A protein surface rich in charged side chains poses a chemical problem: its polar groups are already well served by water, and a binder must compensate for each one it buries while fitting the nonpolar patches between them. The target here, a bacterial helix-turn-helix transcriptional regulator (possibly one domain of it), presents such a surface to an antibody Fv.

Target sequence: MNRIRDLREDRDLRQIDVSKGTGIDQKTLSNYETGKTNPDSYSIIKLAEFFQVSTDYLLGYSTISIKNHQNVINRLERIEQELSEIKKAIQNS

Starting Fv: VH: QVQLVQSGAEVKKPGSSVKVSCKASGYTFTRYFISWVRQAPGQGLEYLGIIFPGNGVANYNEKFKGRVTITADKSTSTAYMELSSLRSEDTAVYYCARVPYGARGPNTGMDVWGQGTMVTVSS VL: DVVMTQSPLSLPVTLGQPASISCRSSQSLLDSDGDTWLYWFQQRPGQSPRRLIYKASNRASGVPDRFSGSGSGTDFTLKISRVEAEDVGVYYCMQDKQFPPTFGQGTKLEIK

Predicted starting complex, target first:
């Protein structure tokens, strides 16, 4: 099952917003989301580019959502460090 | 800071074309839509179309379909709007505006506008 | 296209007094998710438009809290609780429920 609906809803986007960003008409996009039809290779590429995810993730064959997940990992590590510093400041006050 | 800087004013003859540029800075150009809006002197706002620079896909107001072309150059972070077969009623200030791609929370609309480009069509 | 109708088209207001601008759409701007796709923009004399309100009632960053938006369905209101000199300009509502986005005619706010 593809992740098109999940990706759209996670970003708080309407189908018309995805349509504007991919050129895929709203009825066709709706059919992709419900599984009534499957996207062709061109549509998969446009959707993956729009959502900024790999084609494997879009199609449900990968659990790693980001083309360059190292940037997300680095950001999470910085956030974890900031949270640890805040926790220490509270404990020591 | 997020900024959209447009090309300078133009004076054009009827039947010619104009191409207005919109250079983006201070954000990731490929992650936000750019829309184009015009305003005739003393008049309201009129929507022309929109592009997603990340994949180059553009959509146009049906009123201008066939005369307007919107493009983006990722290497220069610049969007372009070209209007052909110009008429005197195309005299207007042309604006580009950024539209947030809602990675968190809802689409918030045209949040940053260029300074505008006056296009005058006269013989 | 969705037709947007503003009233009044001209709004003289005494400094420090409240102001109210109405906007009506020819179709409901409420979507199935409960969001209302109505926006307000301010255009000061000689300037580009500036976003004030998004999704009917959400104040944009940097917009003073004297500005508020309300309404649902087809009827919307922009309110300014106390008009200040810098509020002079033209105010536009816009819908983005249906492509293309469309604008109201504008309401010119003046200090009398």
């Amino acid at each position: 099952m593809n992740r098109i609906r999940d990706l759209r809803e996670d970003r708080d986007l309407r189908q018309i917003d995805v349509s504007k960003g991919t050129g895929i008409d709203q009825k066709t996009l709706s059919n992709y989301e419900t599984g009534k039809t499957n996207p062709d290779s061109y549509s998969i590429i446009k959707l993956a580019e729009f959502f900024q995810v790999s084609t494997d993730y879009l199609l449900g064959y990968s659990t790693i959502s980001i083309k360059n997940h190292q940037n997300v990992i680095n950001r999470l590590e910085r956030i974890e460090q900031e949270l640890s510093e805040i926790k220490k400041a509270i404990q020591n006050s | 800071q997020v900024q959209l800087v447009q090309s300078g004013a133009e004076v054009k003859k009827p039947g010619s074309s104009v191409k207005v540029s919109c250079k983006a800075s201070g954000y990731t150009f490929t992650r936000y839509f750019i829309s184009w809006v015009r305003q005739a002197p003393g008049q309201g706002l009129e929507y022309l179309g929109i592009i997603f620079p990340g994949n180059g896909v553009a959509n146009y107001n049906e009123k201008f379909k066939g005369r307007v072309t919107i493009t983006a150059d990722k290497s220069t972070s610049t969007a372009y709007m070209e209007l052909s077969s110009l008429r005197s009623e195309d005299t207007a200030v042309y604006y580009c505006a950024r539209v947030p791609y809602g990675a968190r929370g809802p689409n918030t609309g045209m949040d940053v506008w260029g300074q505008g480009t006056m296009v005058t069509v006269s013989s | 296209d969705v037709v947007m109708t503003q009233s009044p088209l001209s709004l003289p207001v005494t400094l420090g007094q409240p102001a109210s601008i109405s906007c009506r759409s020819s179709q409901s701007l409420l979507d199935s998710d409960g969001d209302t796709w109505l926006y307000w923009f301010q255009q000061r004399p000689g300037q580009s438009p500036r976003r004030l309100i998004y999704k009917a009632s959400n104040r944009a960053s940097g917009v003073p809290d004297r500005f508020s938006g309300s309404g649902s369905g087809t009827d919307f209101t922009l309110k300014i609780s106390r008009v200040e000199a810098e509020d002079v300009g033209v105010y536009y509502c816009m819908q983005d429920k249906q492509f293309p986005p469309t604008f109201g005619q504008g309401t010119k706010l003046e200090i009398k």

All structures and binding outcomes described here come from computation, and none from measurement. The prefixes H: and L: mark the antibody's heavy and light chains, and unprefixed residues belong to the target. Numbering is sequential along each chain. A script makes each set of replacements on the working design, the best so far.

## Design 1: L:Trp37

In CDR-L1, L:Trp37 rests against Arg14. With L:p.Trp37Gln, predicted affinity falls sharply, and the model cannot place the antibody reliably. An indole offers arginine a broad, electron-rich face, which a small amide probably cannot imitate. The starting Fv remains the working design.

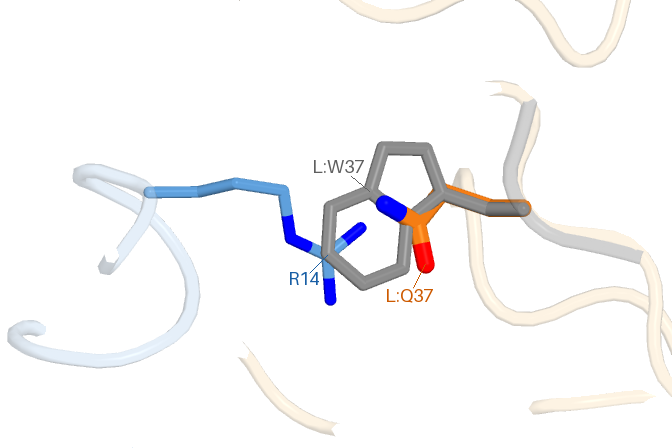
L:p.Trp37Gln is overlaid on the earlier pose, with the old side chain gray, the new one orange and target Arg14 blue. Only one of the repeated predictions is pictured each time, with dashes for its possible hydrogen bonds; some don't hold up in repeat predictions, and the text doesn't count them.

## Design 2: H:Phe52 and L:Asp31

The replacements H:p.Phe52Arg and L:p.Asp31Tyr alter a CDR-H2 ring that lies against Phe50 and an aspartate that grazes Arg14. This design is far less likely to bind, by the model, and has no dependable pose. Trading aromatic packing for a charge is a plausible cause, although either replacement could be responsible.

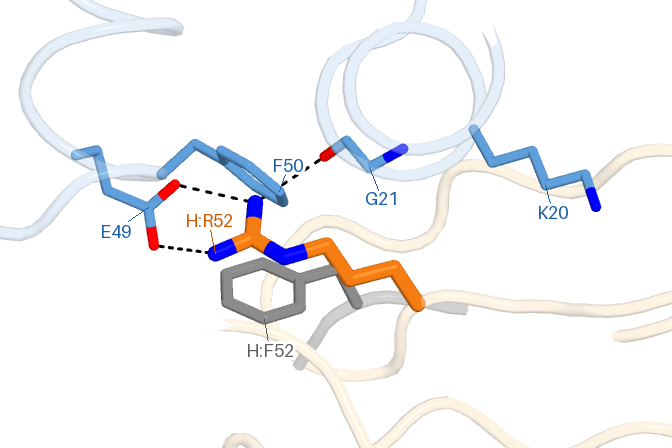
H:p.Phe52Arg is shown with Lys20, Gly21, Glu49 and Phe50.

## Design 3: H:Tyr101

In CDR-H3, H:Tyr101 nestles among Arg11, Leu13 and Phe50, hydrogen-bonding to Arg11 and the Phe50 backbone. After H:p.Tyr101Thr, predicted affinity is essentially unchanged. Threonine only brushes those residues, so the contacts do not explain why it is tolerated. The working design keeps tyrosine.

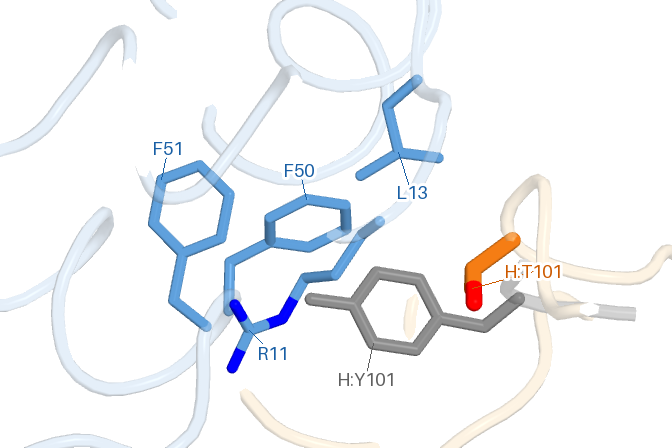
H:p.Tyr101Thr appears among Arg11, Leu13, Phe50 and Phe51.

## Design 4: H:Tyr101

The replacement H:p.Tyr101Phe keeps the ring that meets Arg11, Leu13 and Phe50 but deletes its hydroxyl. The result is expected to be a weaker binder. Phenylalanine still contacts Leu13 and Phe50, but loses the hydrogen bonds and the packing with Arg11. Since threonine is tolerated, a large ring may be worthwhile here only when it also satisfies nearby polar groups.

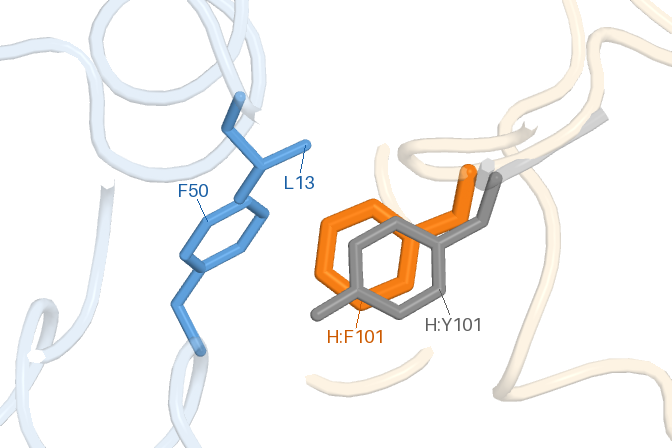
H:p.Tyr101Phe is shown beside Leu13 and Phe50, with the old binder overlaid on the new pose.

## Design 5: L:Lys97

L:Lys97 in CDR-L3 makes only glancing contact with Arg14 and Ile16. With L:p.Lys97Asn, predicted affinity rises, and this becomes the working design. Asparagine touches the same residues just as lightly, so no new contact accounts for the gain. Removing a positive charge near Arg14 may ease repulsion.

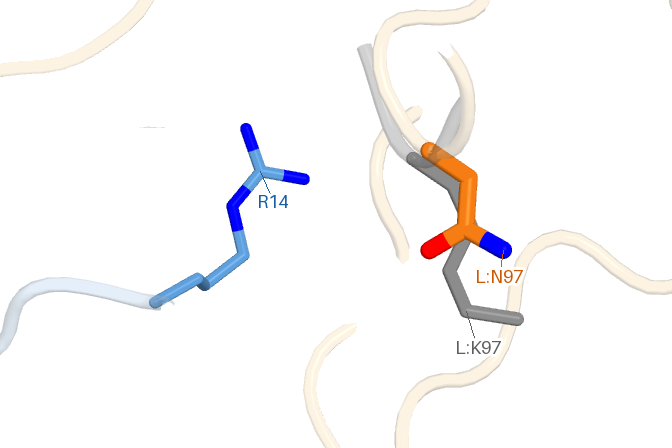
L:p.Lys97Asn is shown near Arg14.

## Design 6: H:Tyr101

In the new working design, H:Tyr101 retains its packing with Arg11, Leu13 and Phe50 and its bond to the Phe50 backbone. Enlarging it through H:p.Tyr101Trp gives what is expected to be a much weaker binder. Tryptophan meets Leu13, Phe50 and Gln52, giving up Arg11 and the backbone bond. The bulkier ring probably cannot reproduce tyrosine's polar geometry.

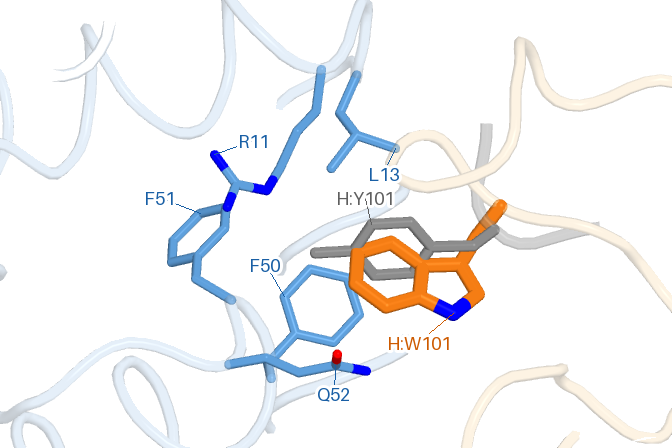
H:p.Tyr101Trp appears with Arg11, Leu13, Phe50 and Gln52.

## Design 7: H:Asn55 and H:Tyr101

H:Asn55 in CDR-H2 hydrogen-bonds to the Gly21 backbone, bonds through its own backbone to Lys46, and touches Glu49. Here H:p.Asn55Arg accompanies H:p.Tyr101Arg, which replaces the ring beside Arg11, Leu13 and Phe50. Predicted affinity falls steeply, and no credible complex emerges. Long cations near Lys46 and Arg11 may be repelled, but their effects cannot be separated.

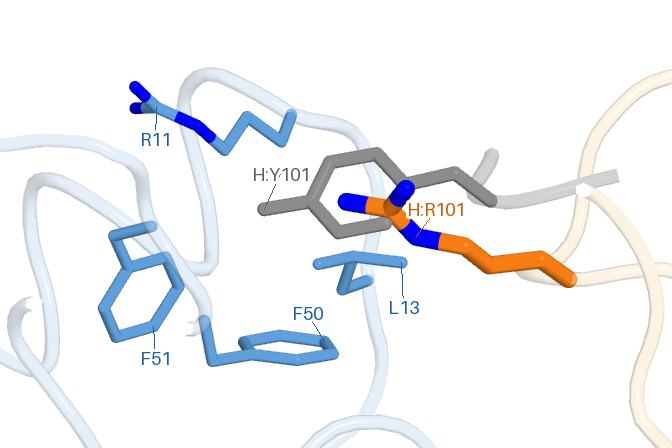
H:p.Tyr101Arg is shown with Arg11, Leu13, Phe50 and Phe51.

## Design 8: H:Arg31 and H:Val57

H:Arg31 in CDR-H1 hydrogen-bonds to Gln52, while H:Val57 in CDR-H2 fits against Gly21, Thr22 and Lys46. Together, H:p.Arg31Ser and H:p.Val57Asn make the antibody less likely to bind, by the model. Serine bonds to Arg78 instead. Asparagine bonds to the backbones of Lys20 and Gly23 but leaves Lys46. The new hydrogen bonds may not repay the lost contacts and the cost of shedding water.

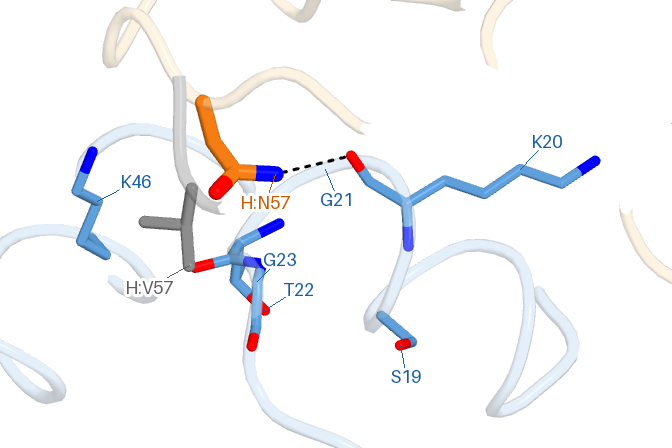
H:p.Val57Asn appears beside Lys46 and the stretch from Ser19 to Gly23.

## Design 9: H:Asn55

The replacement H:p.Asn55Gln adds a methylene to the residue that links Gly21, Lys46 and Glu49. Predicted affinity falls. Glutamine bonds to the Lys46 backbone and touches Phe50, but the Gly21 bond disappears. The antibody shifts, bringing H:Phe52 onto Gly21 while drawing H:Val57 off Lys46 and H:Tyr101 off Arg11. The shorter amide seems better matched to this spacing.

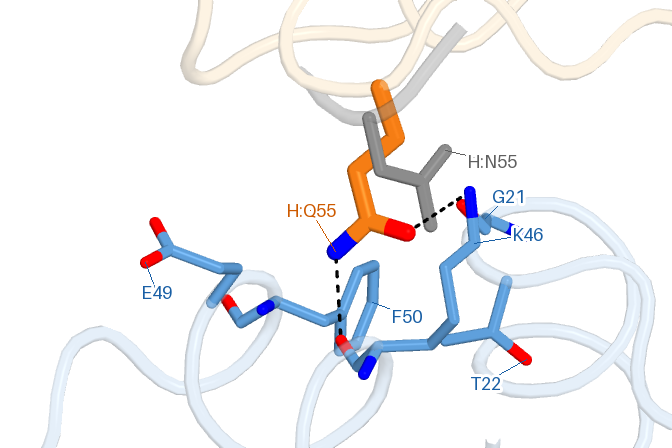
H:p.Asn55Gln is shown with Gly21, Lys46, Glu49 and Phe50.

## Design 10: H:Phe33 and H:Tyr101

H:Phe33 in CDR-H1 covers Lys20, Gly21 and Phe50. This design combines H:p.Phe33Ile with H:p.Tyr101Phe, at the tyrosine bonded to the Phe50 backbone. It is expected to be a far weaker binder. Isoleucine finds no lasting contact, and H:Phe101 keeps only Leu13 and Phe50. As the pose moves, H:Phe52 settles on Lys20 and Gly21, while H:Asn55 and H:Val57 lose packing. Losing the H:Phe33 ring probably compounds the penalty seen in design 4.

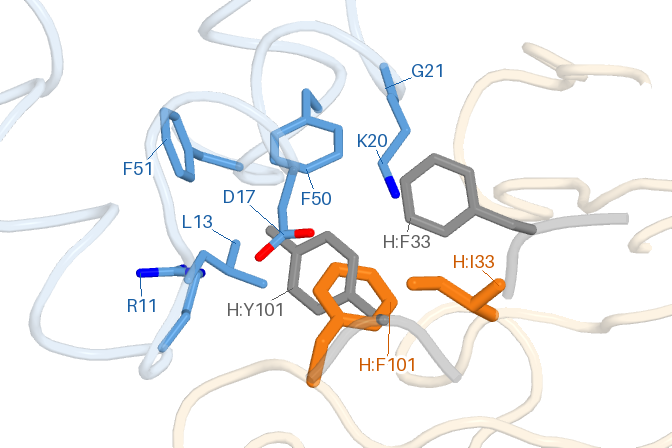
H:p.Phe33Ile and H:p.Tyr101Phe appear with Arg11, Leu13, Lys20, Gly21 and Phe50.

## Design 11: H:Phe52 and L:Asp31

H:p.Phe52Tyr adds a hydroxyl to the ring against Phe50, and L:p.Asp31Pro replaces the aspartate at the fringe of Arg14. By the model, this design is less likely to bind. Tyrosine keeps Phe50 and bonds to Gln52, whereas proline has no stable partner. In the altered pose, H:Asn107 bonds to Asp17 and H:Asn55 leans on Lys46, but H:Tyr101 leaves Arg11. That loss, or proline's constraint on CDR-L1, may outweigh the additions.

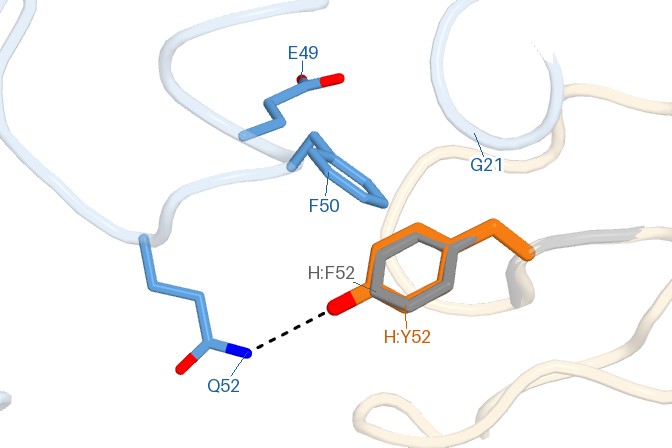
H:p.Phe52Tyr is shown near Phe50 and Gln52, with the old binder overlaid on the new pose.

## Design 12: L:Trp37

L:p.Trp37Glu exchanges the indole lying against Arg14 for a carboxylate. Predicted affinity falls heavily, and the antibody's position becomes uncertain. Glutamate could in principle pair with arginine, yet it fares poorly, as glutamine does. Both results suggest that tryptophan's broad surface is what matters.

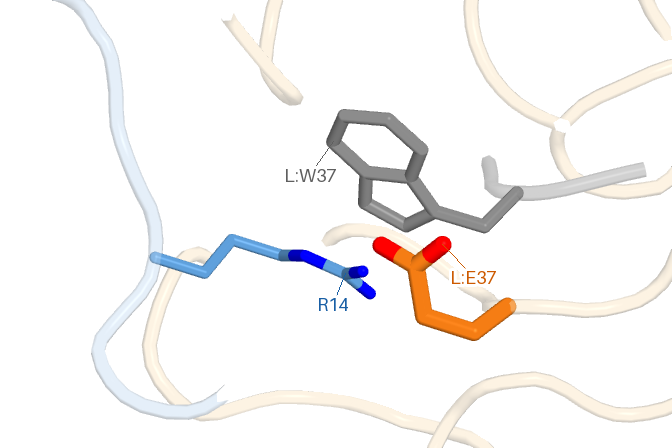
L:p.Trp37Glu is shown beside Arg14.

## Design 13: H:Phe52 and H:Tyr101

H:p.Phe52Val and H:p.Tyr101Phe both change residues that press against Phe50. The model finds the resulting antibody much less likely to bind and settles on no convincing arrangement. Valine may be too short to reach Phe50, although the missing tyrosine hydroxyl, unfavorable by itself, probably contributes.

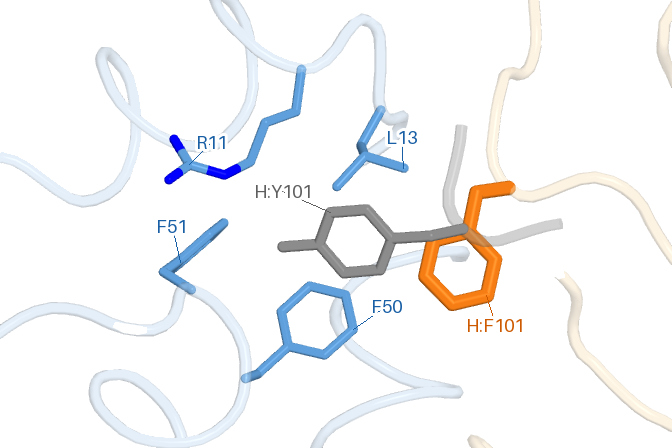
H:p.Tyr101Phe appears among Arg11, Leu13, Phe50 and Phe51.

## Design 14: H:Phe52

With H:p.Phe52Pro, the CDR-H2 ring against Phe50 is replaced on its own. This design is expected to be a much weaker binder, and its contacts cannot be assigned with confidence. Proline removes the aromatic surface and restricts the backbone, so lost packing, a distorted loop or both may be at work.

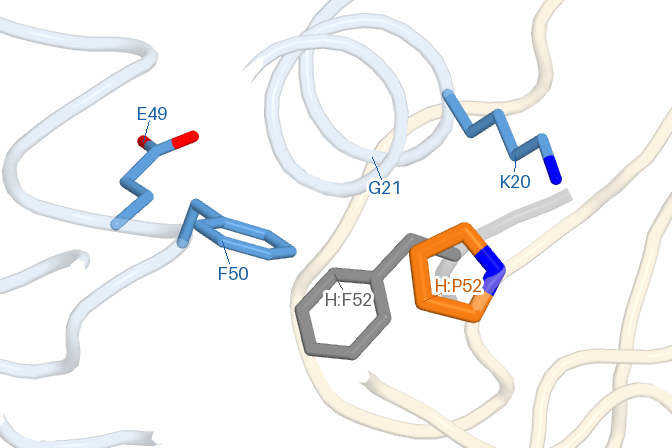
H:p.Phe52Pro is shown with Lys20, Gly21, Glu49 and Phe50.

## Design 15: H:Gly102 and H:Asp111

In CDR-H3, H:Gly102 skims Arg11 and Leu13, and H:Asp111 has no persistent contact with the target. The replacements are H:p.Gly102Arg and H:p.Asp111Asn. Predicted affinity rises sharply, and both enter the working design.

The arginine forms salt bridges with Asp12 and Glu77, and hydrogen-bonds to the backbones of Asp10, Arg11 and Asn74 and to the Asn74 side chain. It also lies against Arg11 and Arg78, despite the latter's nearby positive charge. The asparagine bonds to Glu85 and, through its own backbone, to Lys88. The pose adjusts, letting H:Arg104 pair backbones with Asp12 and rest on Arg14.

Arginine probably reaches acidic groups that glycine cannot, while asparagine may permit an approach to Glu85 that aspartate would resist. Neither replacement is tested alone, so the gain belongs to the pair.

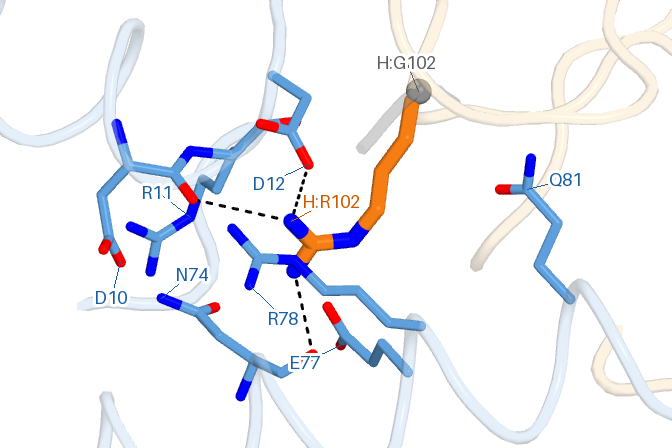
H:p.Gly102Arg is shown with Asp10, Arg11, Asp12, Asn74, Glu77 and Arg78, with the old binder overlaid on the new pose.

## Design 16: H:Ile50 and H:Arg102

H:p.Ile50Glu changes a CDR-H2 residue that contacts Lys20, and H:p.Arg102His changes the arginine bridging Asp12 and Glu77. The combination is far less likely to bind, by the model, and yields no trustworthy pose. Histidine, shorter and mostly neutral, probably cannot sustain arginine's network. Burying glutamate could also be costly, even beside a lysine.

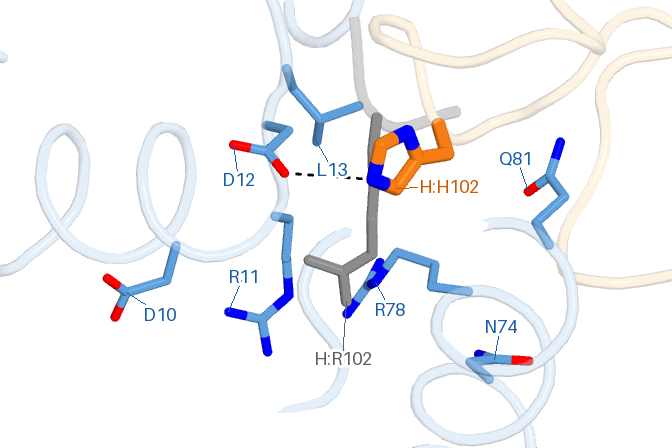
H:p.Arg102His appears with Asp10, Arg11, Asp12, Asn74 and Arg78.

## Design 17: H:Pro100 and H:Pro106

In the working design, CDR-H3 sets H:Pro100 against Gln81 and H:Pro106 against Glu82. With H:p.Pro100Ser and H:p.Pro106Tyr, predicted affinity falls a long way. Neither new residue holds a contact, and H:Asn55, H:Asn59 and H:Arg102 lose bonds to the backbones of Lys46, Ser19 and Asp10, respectively. One or both prolines may brace the loop in a shape that supports the wider interface.

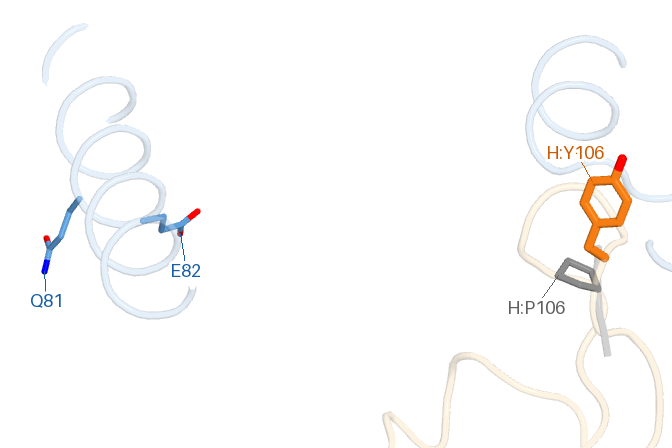
H:p.Pro106Tyr is shown beside Gln81 and Glu82.

## Design 18: H:Ala103 and L:Ser61

H:Ala103 in CDR-H3 shares a backbone hydrogen bond with Asp12, while L:Ser61 in CDR-L2 scarcely reaches Ala89. The design carrying H:p.Ala103Glu and L:p.Ser61Lys is expected to be a far weaker binder. The pose changes, the backbone bond is lost, and glutamate lies against Asp17, while lysine finds no steady partner. Repulsion between the carboxylates is a likely cause, though a contribution from lysine cannot be excluded.

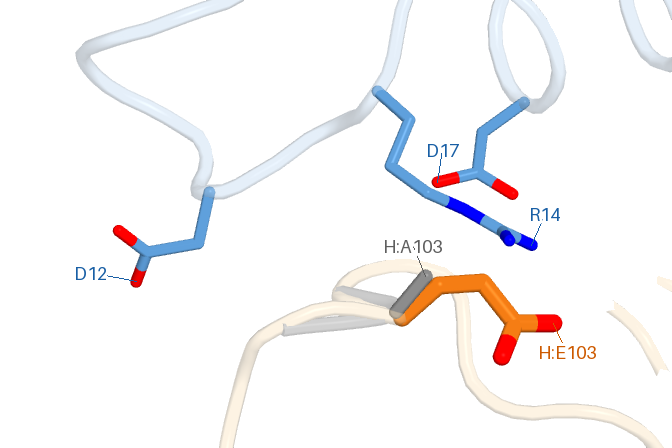
H:p.Ala103Glu appears with Asp12, Arg14 and Asp17.

## What the target asks of a binder

The best overall is design 15, which carries L:p.Lys97Asn, H:p.Gly102Arg and H:p.Asp111Asn. Its interface is modelled with confidence, and it is expected to be a much stronger binder than the starting Fv.

Final Fv: VH: QVQLVQSGAEVKKPGSSVKVSCKASGYTFTRYFISWVRQAPGQGLEYLGIIFPGNGVANYNEKFKGRVTITADKSTSTAYMELSSLRSEDTAVYYCARVPYRARGPNTGMNVWGQGTMVTVSS VL: DVVMTQSPLSLPVTLGQPASISCRSSQSLLDSDGDTWLYWFQQRPGQSPRRLIYKASNRASGVPDRFSGSGSGTDFTLKISRVEAEDVGVYYCMQDNQFPPTFGQGTKLEIK

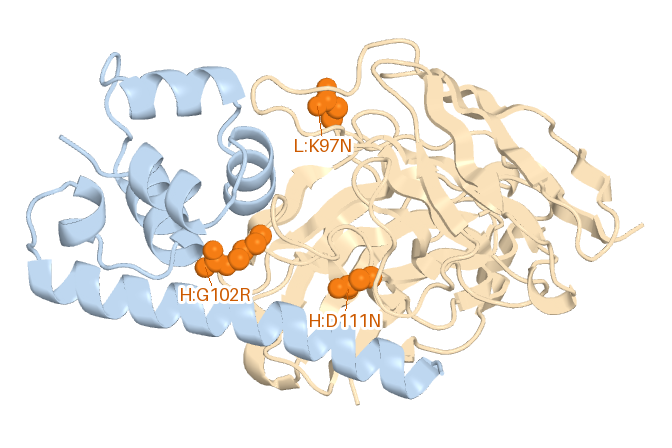
The final complex shows the target in pale blue and the binder in pale orange, with side chains that differ from the start as orange spheres.

The predictions favor aromatic packing: H:Phe33 and H:Phe52 around Phe50, and L:Trp37 against Arg14. At H:101, tyrosine serves and threonine is tolerated, but phenylalanine and especially tryptophan are disfavored. Nearby, the favored design keeps the short amide of H:Asn55 at the Gly21 backbone and nonpolar side chains at H:Ile50 and H:Val57. L:Asp96 forms salt bridges with Arg14 and Lys20, although its importance is untested.

In CDR-H3, the predictions favor a long cation at H:102, between Asp12 and Glu77, together with a neutral amide at H:111 beside Glu85, in a loop that retains its prolines. They also prefer asparagine to lysine at L:97, near Arg14.

They argue against removing the rings at H:33, H:52 or L:37, lengthening H:Asn55, or placing an acid beside Asp17, with less certainty wherever replacements come in pairs. Added charges and hydrogen bonds appear to help only when the existing packing is preserved.